Substitutions in a nanobody against ribonuclease VapC

The target is ribonuclease VapC from Hyphomicrobiales: MSRFVVDASIVLKWFFDEGDRAEARALLASGASLLAPTLVQAEVANALWKKKRAGAMTVEDAIHICAQLPPFFQRLFPVEPLLPVAIELSFRLDHAIYDCIYLSLARETDCPFLTADRRLARKAAGERDLPPILSLDHWRP

The starting nanobody, numbered sequentially rather than by an antibody scheme, is: QVQLQESGGGLVQPGGSLRLSCAASGSEIGLISIGWYRQPPGKQREWVATIFMGVIKEYADSVKGRFAISRDNAKNTVYLQMNDLKPEDTAVYYCNAELKGSESWGQGTQVTVSS

A model of the two together, with the target as the first chain:
Amino acid sequence: MSRFVVDASIVLKWFFDEGDRAEARALLASGASLLAPTLVQAEVANALWKKKRAGAMTVEDAIHICAQLPPFFQRLFPVEPLLPVAIELSFRLDHAIYDCIYLSLARETDCPFLTADRRLARKAAGERDLPPILSLDHWRP
Amino acid sequence: QVQLQESGGGLVQPGGSLRLSCAASGSEIGLISIGWYRQPPGKQREWVATIFMGVIKEYADSVKGRFAISRDNAKNTVYLQMNDLKPEDTAVYYCNAELKGSESWGQGTQVTVSS
């Protein structure tokens, strides 16, 4: 059974048609084990707040979406233990801490990291101490 | 596992309305979506509408503006409100539940739109 760390960019594609939604939902339905830091919950909530400002989301629906997330993950990991490695990666890659928390989890669990963020994937390409960083086009072996 | 039971089908005149119900029972852990498909006479089953994670509503182009999907969380029931019905809407309507790693179908309910 495949295991992946996923970030909010993948999770949000389950709900919103911003390209690749069908592929993101195929991952969700596949039975693959999904991992994320608890940070993903805050990032999703913030994205729903942006949708509310555009008139596309009610507070009731946002609460419901967020309550439904935990069952789709094998595990949600606390952020604090991930920070030392995340800070090291952030400084080495010259990249914001939030994405590096996901990289820290991927390294710690030795799981490929799925992200729709092509800039992050390019920036981390070739890092020998990280598991593969994959796009939705290539999550299937 | 989720078991699904459809109800609310029947005979209706063109321009009329029907509301289909899909009652879900069993474990909903990992429930991704509940939706409606239909099989017209002599044709393949086609997608009609889906409610994804109880919130996001999606419709086939052929039914947009006429059909509305909704969910009553208290009754664990999904509805398909069908308005301005046309003869081409005649079909057996099936409820479908998609869960992580599995899928369930109801038995179907007949909708006939005829003069």

All structures and changes in binding described here are computer predictions, and none has been measured in the lab.

1. The binder's I56, in CDR2, only grazes target F15 and R25, and its E98, in CDR3, only grazes target A29. Does I56L+E98Q make the nanobody a weaker binder of VapC? No, it is predicted to be a stronger one, and this mutant becomes the working design. L56 now rests against target F15 and Q98 against target A29, although binder K100 loses its hydrogen bond to the backbone of target L28. A closer fit to these nonpolar side chains probably explains the gain, but neither substitution can be credited alone.

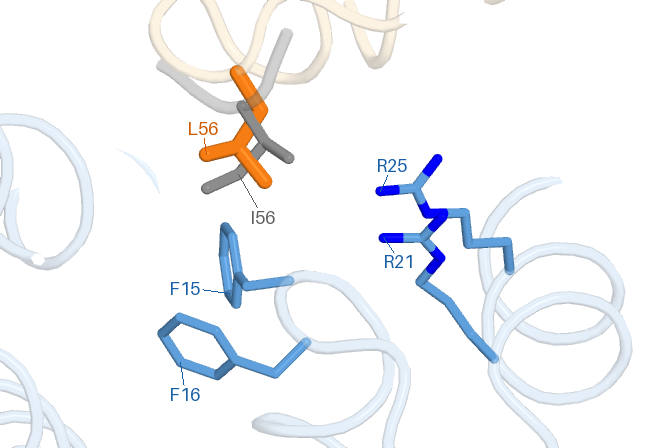
Close-up of I56L, with the old side chain in gray, the new one in orange, and target F15, F16, R21 and R25 in blue. In every panel, a dashed line is a polar contact in that particular model; some don't hold up in repeat predictions, and the text doesn't count them.

2. Binder E28, in CDR1, has no lasting contact with the target. Should we expect E28L to leave binding intact, or change it? The prediction is that binding stays about the same, so the working design keeps E28. The leucine finds no steady partner either, and a new contact between binder M53 and target L28 brings no evident benefit. Added hydrophobic surface presumably offers little when it does not reach the target.

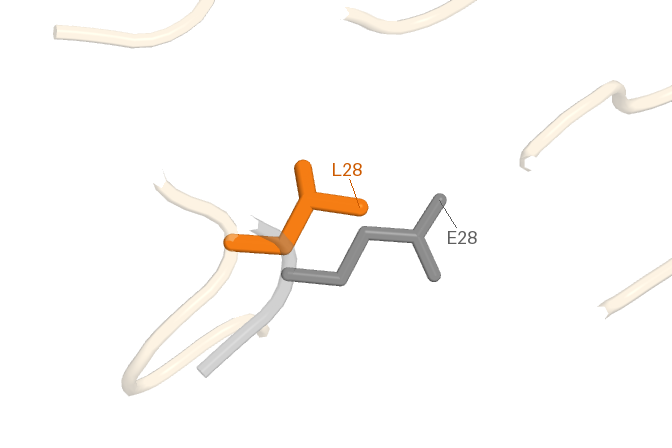
Close-up of E28L, with no target residue near enough to be drawn.

3. Further along CDR1, binder G30 just brushes target F72. Is G30L expected to enhance affinity or reduce it? It is expected to enhance it, and L30 joins the working design. The leucine lies against target P71 and F72, while binder M53 meets target L28 and binder K100 regains its hydrogen bond to that residue's backbone. Glycine has no side chain with which to cover the proline and phenylalanine rings, so the likely benefit is burial of a hydrophobic patch that was already within reach.

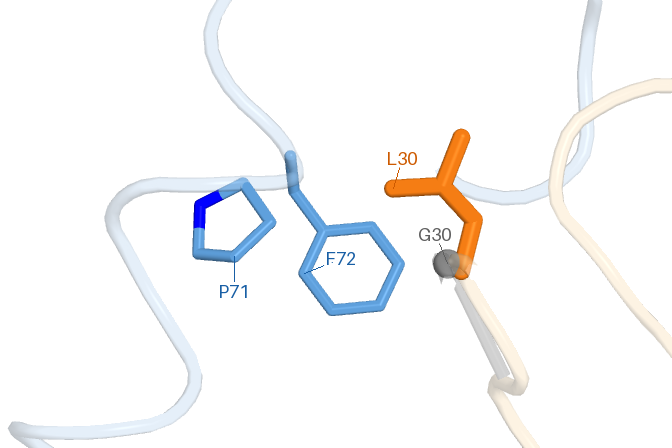
Close-up of G30L with target P71 and F72.

4. In CDR2, binder V55 sits against D61, H64 and I65 on a target helix. Does V55K weaken binding? Yes, predicted binding is far weaker, and the working design keeps V55. The mutant cannot be placed reliably on the target, so there are no new contacts to interpret. A lysine near an aspartate looks attractive, but with the neighboring binder residues as they are, the charge may not repay the loss of valine's compact nonpolar contact.

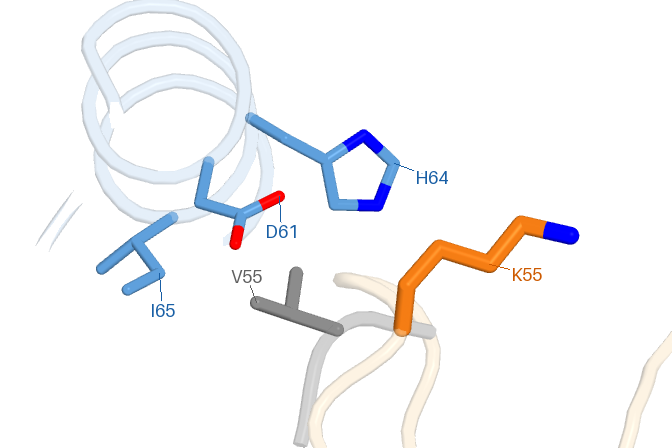
Close-up of V55K, laid onto the earlier design's pose, with target D61, H64 and I65.

5. In CDR3, binder L99 hardly reaches target A29, whereas K100 forms hydrogen bonds to the backbone of target L28, S30 and A32. Should we expect binding to survive L99V+K100W unchanged? No, it is predicted to change greatly for the worse, and the pair is dropped. No dependable bound arrangement emerges. Lysine's ammonium group suits the backbone carbonyls exposed where a helix gives way to a loop, and a bulky, neutral tryptophan probably cannot take its place, though L99V may share the blame.

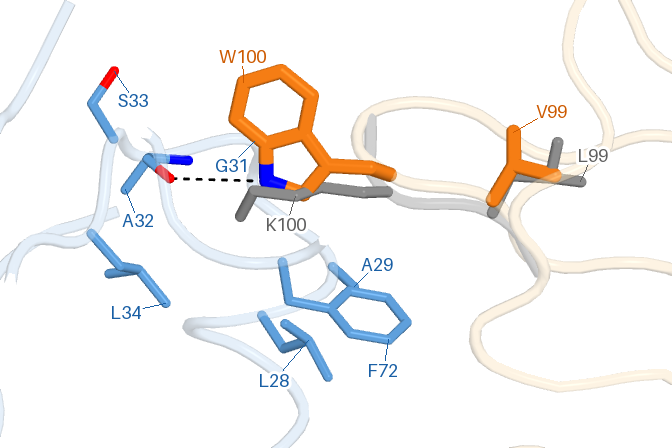
Close-up of L99V+K100W with target L28, A29, G31, A32, S33, L34 and F72.

6. Binder V55 leans on target D61, H64 and I65, and binder K100 holds the backbone of target L28, S30 and A32. Is V55I+K100E expected to raise affinity or lower it? It is expected to lower it sharply, and neither substitution is kept. The modelled complex is too uncertain to show new contacts. A charged glutamate cannot donate hydrogen bonds and would tend to repel carbonyl oxygens, which makes K100E a plausible cause, but the effect of the larger isoleucine at 55 cannot be separated from it.

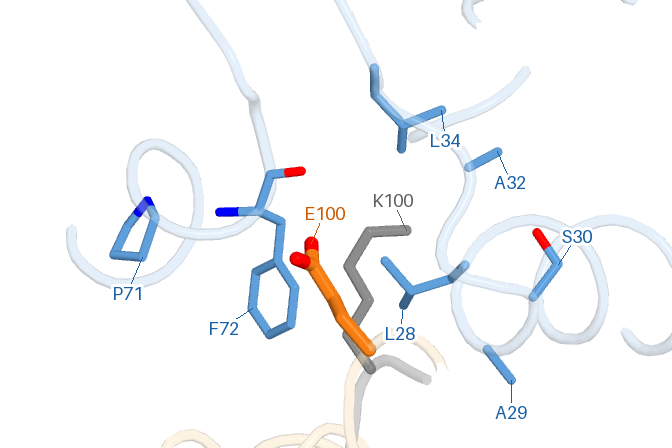
Close-up of K100E with target L28, A29, S30, A32, L34, P71 and F72.

7. Back in CDR2, binder L56 touches target F15, and binder E58 forms salt bridges with target R21 and R25. Does L56I+E58D make a weaker binder? Yes, by prediction it does, and the working design stays as it is. I56 still touches F15, but D58 pairs only with R21. Binder M53 also leaves target L28, and binder K100 trades its hydrogen bond to the backbone of target L28 for one to that of F72. Aspartate is a methylene shorter than glutamate and may be unable to span the arginines, although L56I could also contribute.

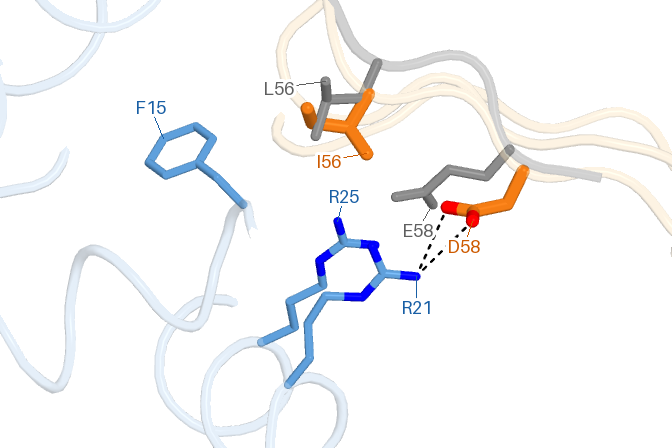
Close-up of L56I+E58D with target F15, R21 and R25.

8. Binder L31 in CDR1 and L99 in CDR3 make only glancing contact, with target F72 and A29 respectively. Should we expect L31P+L99I to leave binding intact, or change it? We should expect a change for the worse, so both leucines stay. The new residues are just as peripheral, yet binder K100 again exchanges the backbone of target L28 for that of F72. The direct contacts do not explain the loss; proline and a beta-branched isoleucine both restrict the backbone, and either might reshape its loop.

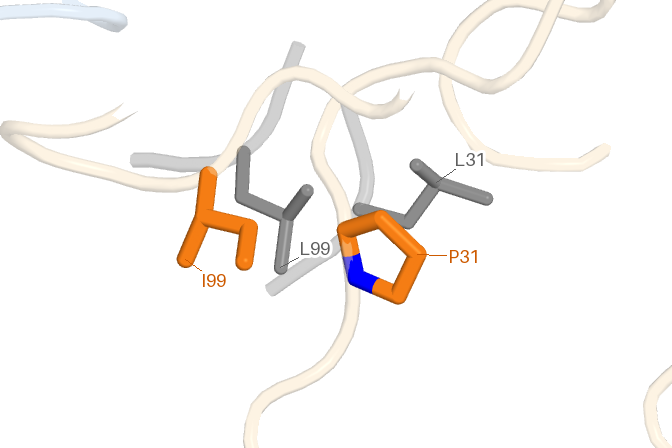
Close-up of L31P+L99I, with no target residue close enough to be shown.

9. Binder K100 donates hydrogen bonds to the backbone of target L28, S30 and A32. Is K100R, which keeps the positive charge, expected to enhance affinity or reduce it? It is expected to reduce it, and lysine remains in the working design. Arginine bonds to the backbone of target L28, A32 and F72 and lies against G31 and F72, but it loses the bond to S30. Charge alone is apparently not enough, and the small tip of lysine may fit this site better than a broad, flat guanidinium group.

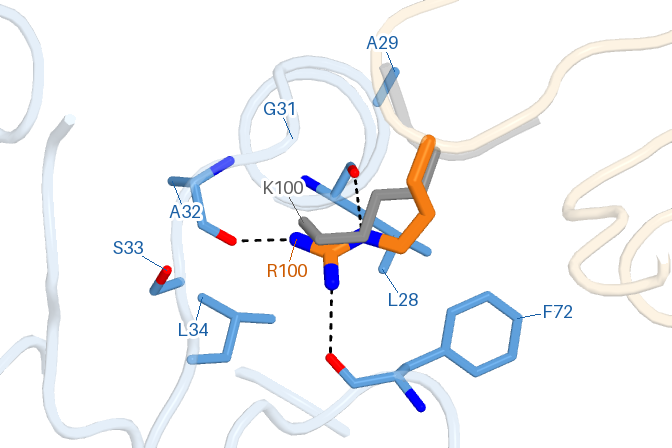
Close-up of K100R with target L28, A29, G31, A32, S33, L34 and F72.

10. Binder V55 covers target D61, H64 and I65, and its neighbor L56 meets target F15. Does V55N+L56Y weaken the nanobody's hold on VapC? Yes, the computed binding is much weaker, and this mutant is set aside. Its position on the target is unresolved, so any explanation is tentative. Asparagine replaces a nonpolar side chain with an amide and tyrosine brings a ring with a hydroxyl, and either polar group could be costly to bury without a partner.

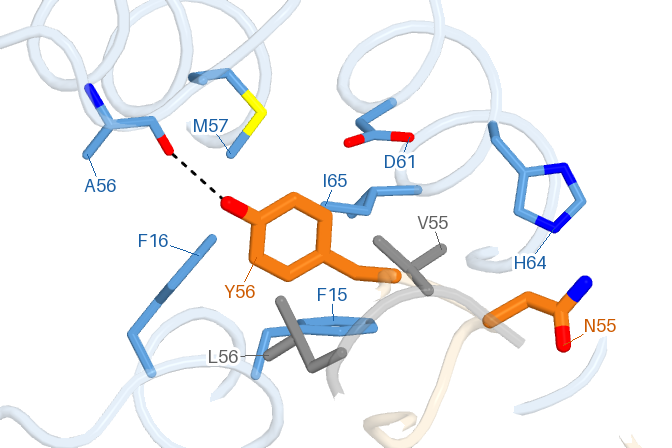
Close-up of V55N+L56Y with target F15, F16, A56, M57, D61, H64 and I65.

11. Take the same binder residues, V55 against target D61, H64 and I65, and L56 against target F15. Should we expect V55K+L56F to leave binding intact, or change it? It is predicted to change it greatly for the better, and both substitutions enter the working design. K55 forms salt bridges with target E60 and D61 while lying along H64, and F56 contacts target F15, D61, H64 and I65. Elsewhere, binder M53 gives up target L28 and gains Q68, binder K100 settles against target F72, and binder G101 adds a main-chain hydrogen bond with target S30. Recall that V55K was strongly unfavorable beside L56. The phenylalanine probably takes over the surface that valine covered, allowing lysine to profit from the acidic residues. L56F is not examined alone, so its worth without K55 is unknown.

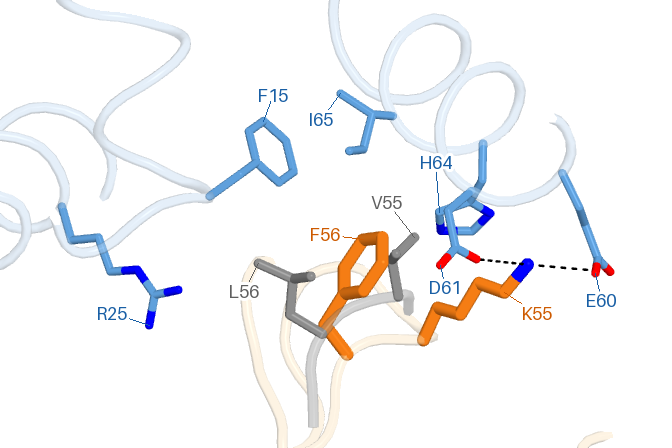
Close-up of V55K+L56F with target F15, R25, E60, D61, H64 and I65.

12. Binder K100 now touches target F72 as well as bonding to the backbone of target L28, S30 and A32. In this setting, is K100R expected to enhance affinity or reduce it? It is expected to reduce it severely, and K100 is retained. Arginine keeps the bonds to L28 and A32 and presses against target L28, G31, L34 and F72. However, both it and binder G101 lose their bonds to target S30, and binder F52 parts from target L28. The larger side chain seems to win its contacts by disturbing the fit around it.

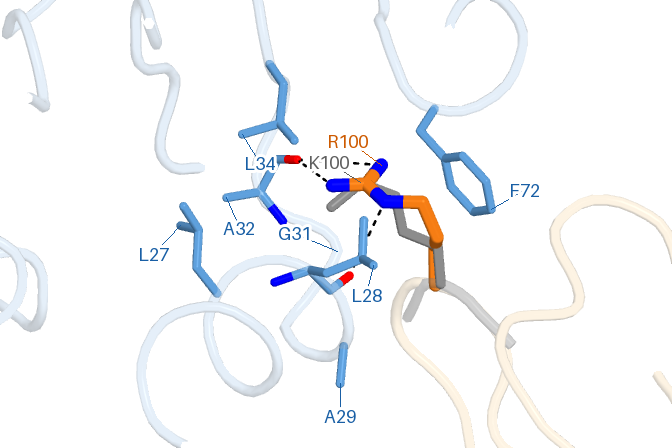
Close-up of K100R with target L27, L28, A29, G31, A32, L34 and F72.

13. Neither I29 nor I34, in the binder's CDR1, is in steady contact with VapC. Does I29F+I34M make a weaker binder? Yes, it is modelled as weaker, and both isoleucines stay. The replacements also remain clear of the target, while binder K100 loses its contact with target F72. An indirect effect on the nanobody's own packing is possible, but this mutant cannot tell us which substitution matters.

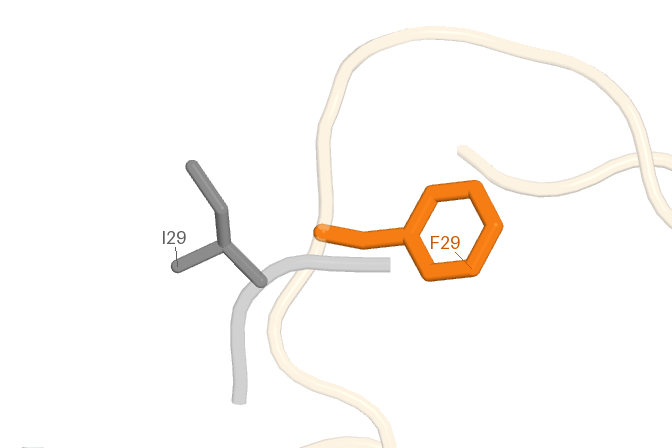
Close-up of I29F, with no target residue near enough to appear.

14. In CDR2, binder F52 nestles among target W14, F15, R25 and L28, and binder F56 spans target F15, D61, H64 and I65. Should we expect F52V+F56L to preserve binding, or alter it? The prediction is a large change for the worse, and the working design keeps both rings. No trustworthy complex is obtained. The smaller side chains probably leave the surface around target F15 poorly filled. This mutant also recreates the unfavorable pairing of K55 with L56, so the loss cannot be assigned to F52V alone.

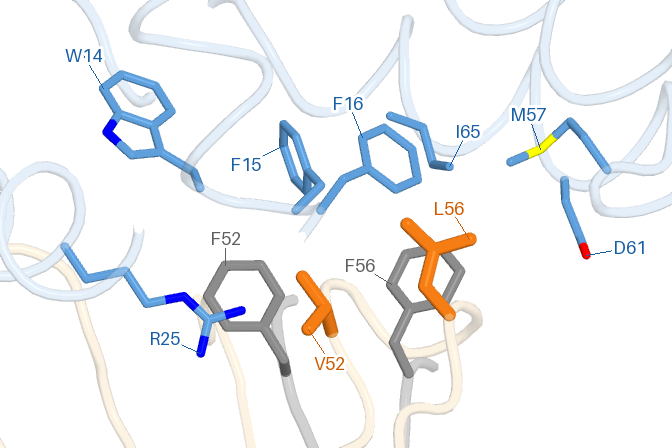
Close-up of F52V+F56L with target W14, F15, F16, R25, M57, D61 and I65.

15. Binder I34 has no stable partner on the target. Is I34M by itself expected to enhance affinity or reduce it? It is expected to reduce it, and the working design is unchanged. M34 makes no steady target contact, but binder K100 loses its bond to the backbone of target S30 and its contact with F72. This substitution is therefore unfavorable even without I29F, perhaps because isoleucine helps support the binding loops from within the nanobody.

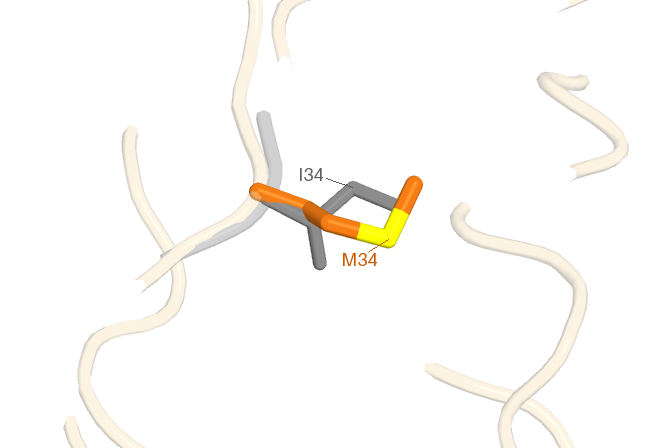
Close-up of I34M, with no target residue within drawing distance.

The best design overall is mutant 11, which carries G30L+V55K+I56F+E98Q relative to the starting nanobody. It is predicted to bind far better than the start, with a confidently modelled interface.

Its sequence is: QVQLQESGGGLVQPGGSLRLSCAASGSEILLISIGWYRQPPGKQREWVATIFMGKFKEYADSVKGRFAISRDNAKNTVYLQMNDLKPEDTAVYYCNAQLKGSESWGQGTQVTVSS

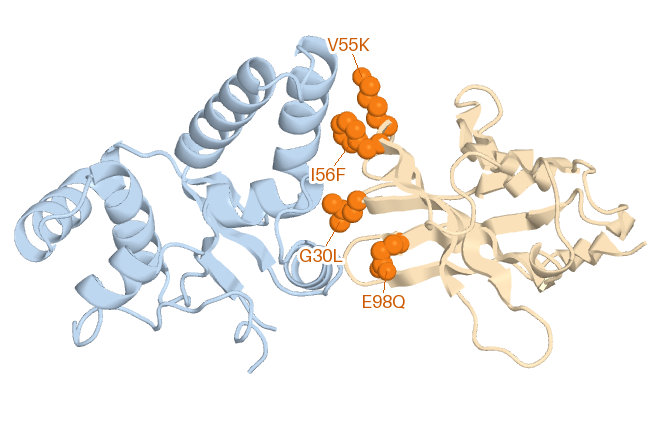
The whole final complex, with the target in pale blue, the binder in pale orange, and the side chains that differ from the start as orange spheres.

What, then, does VapC want from a binder? The predictions favor hydrophobic cover for the surface around its F15, L28 and F72. In CDR1, aliphatic side chains provide it, with L30 on target P71 and F72, and I32 on target L28, A29 and F72. In CDR2, aromatic F52 and F56 both meet target F15, while M53 touches target F15, Q68 and F72 and makes a backbone hydrogen bond with H64. Alongside these, the predictions favor long, complementary charged side chains: binder E58 for target R21 and R25, and binder K55 for target E60 and D61, provided F56 is beside it. In CDR3, they favor lysine at 100 for the backbone of target L28, S30 and A32, with binder Q98 against target A29 and binder G101 bonding main chain to main chain with target A29 and S30.

The same predictions argue against replacing binder K100, even with arginine, against pairing K55 with leucine at 56, and against methionine at 34, although that position has no steady target contact. Smaller side chains at 52 or 58, asparagine at 55 with tyrosine at 56, proline at 31 and beta-branched residues at 99 also deserve caution, though each appears only in combination. Here the predicted value of a side chain depends on its neighbors in the binder as well as on the target surface it faces.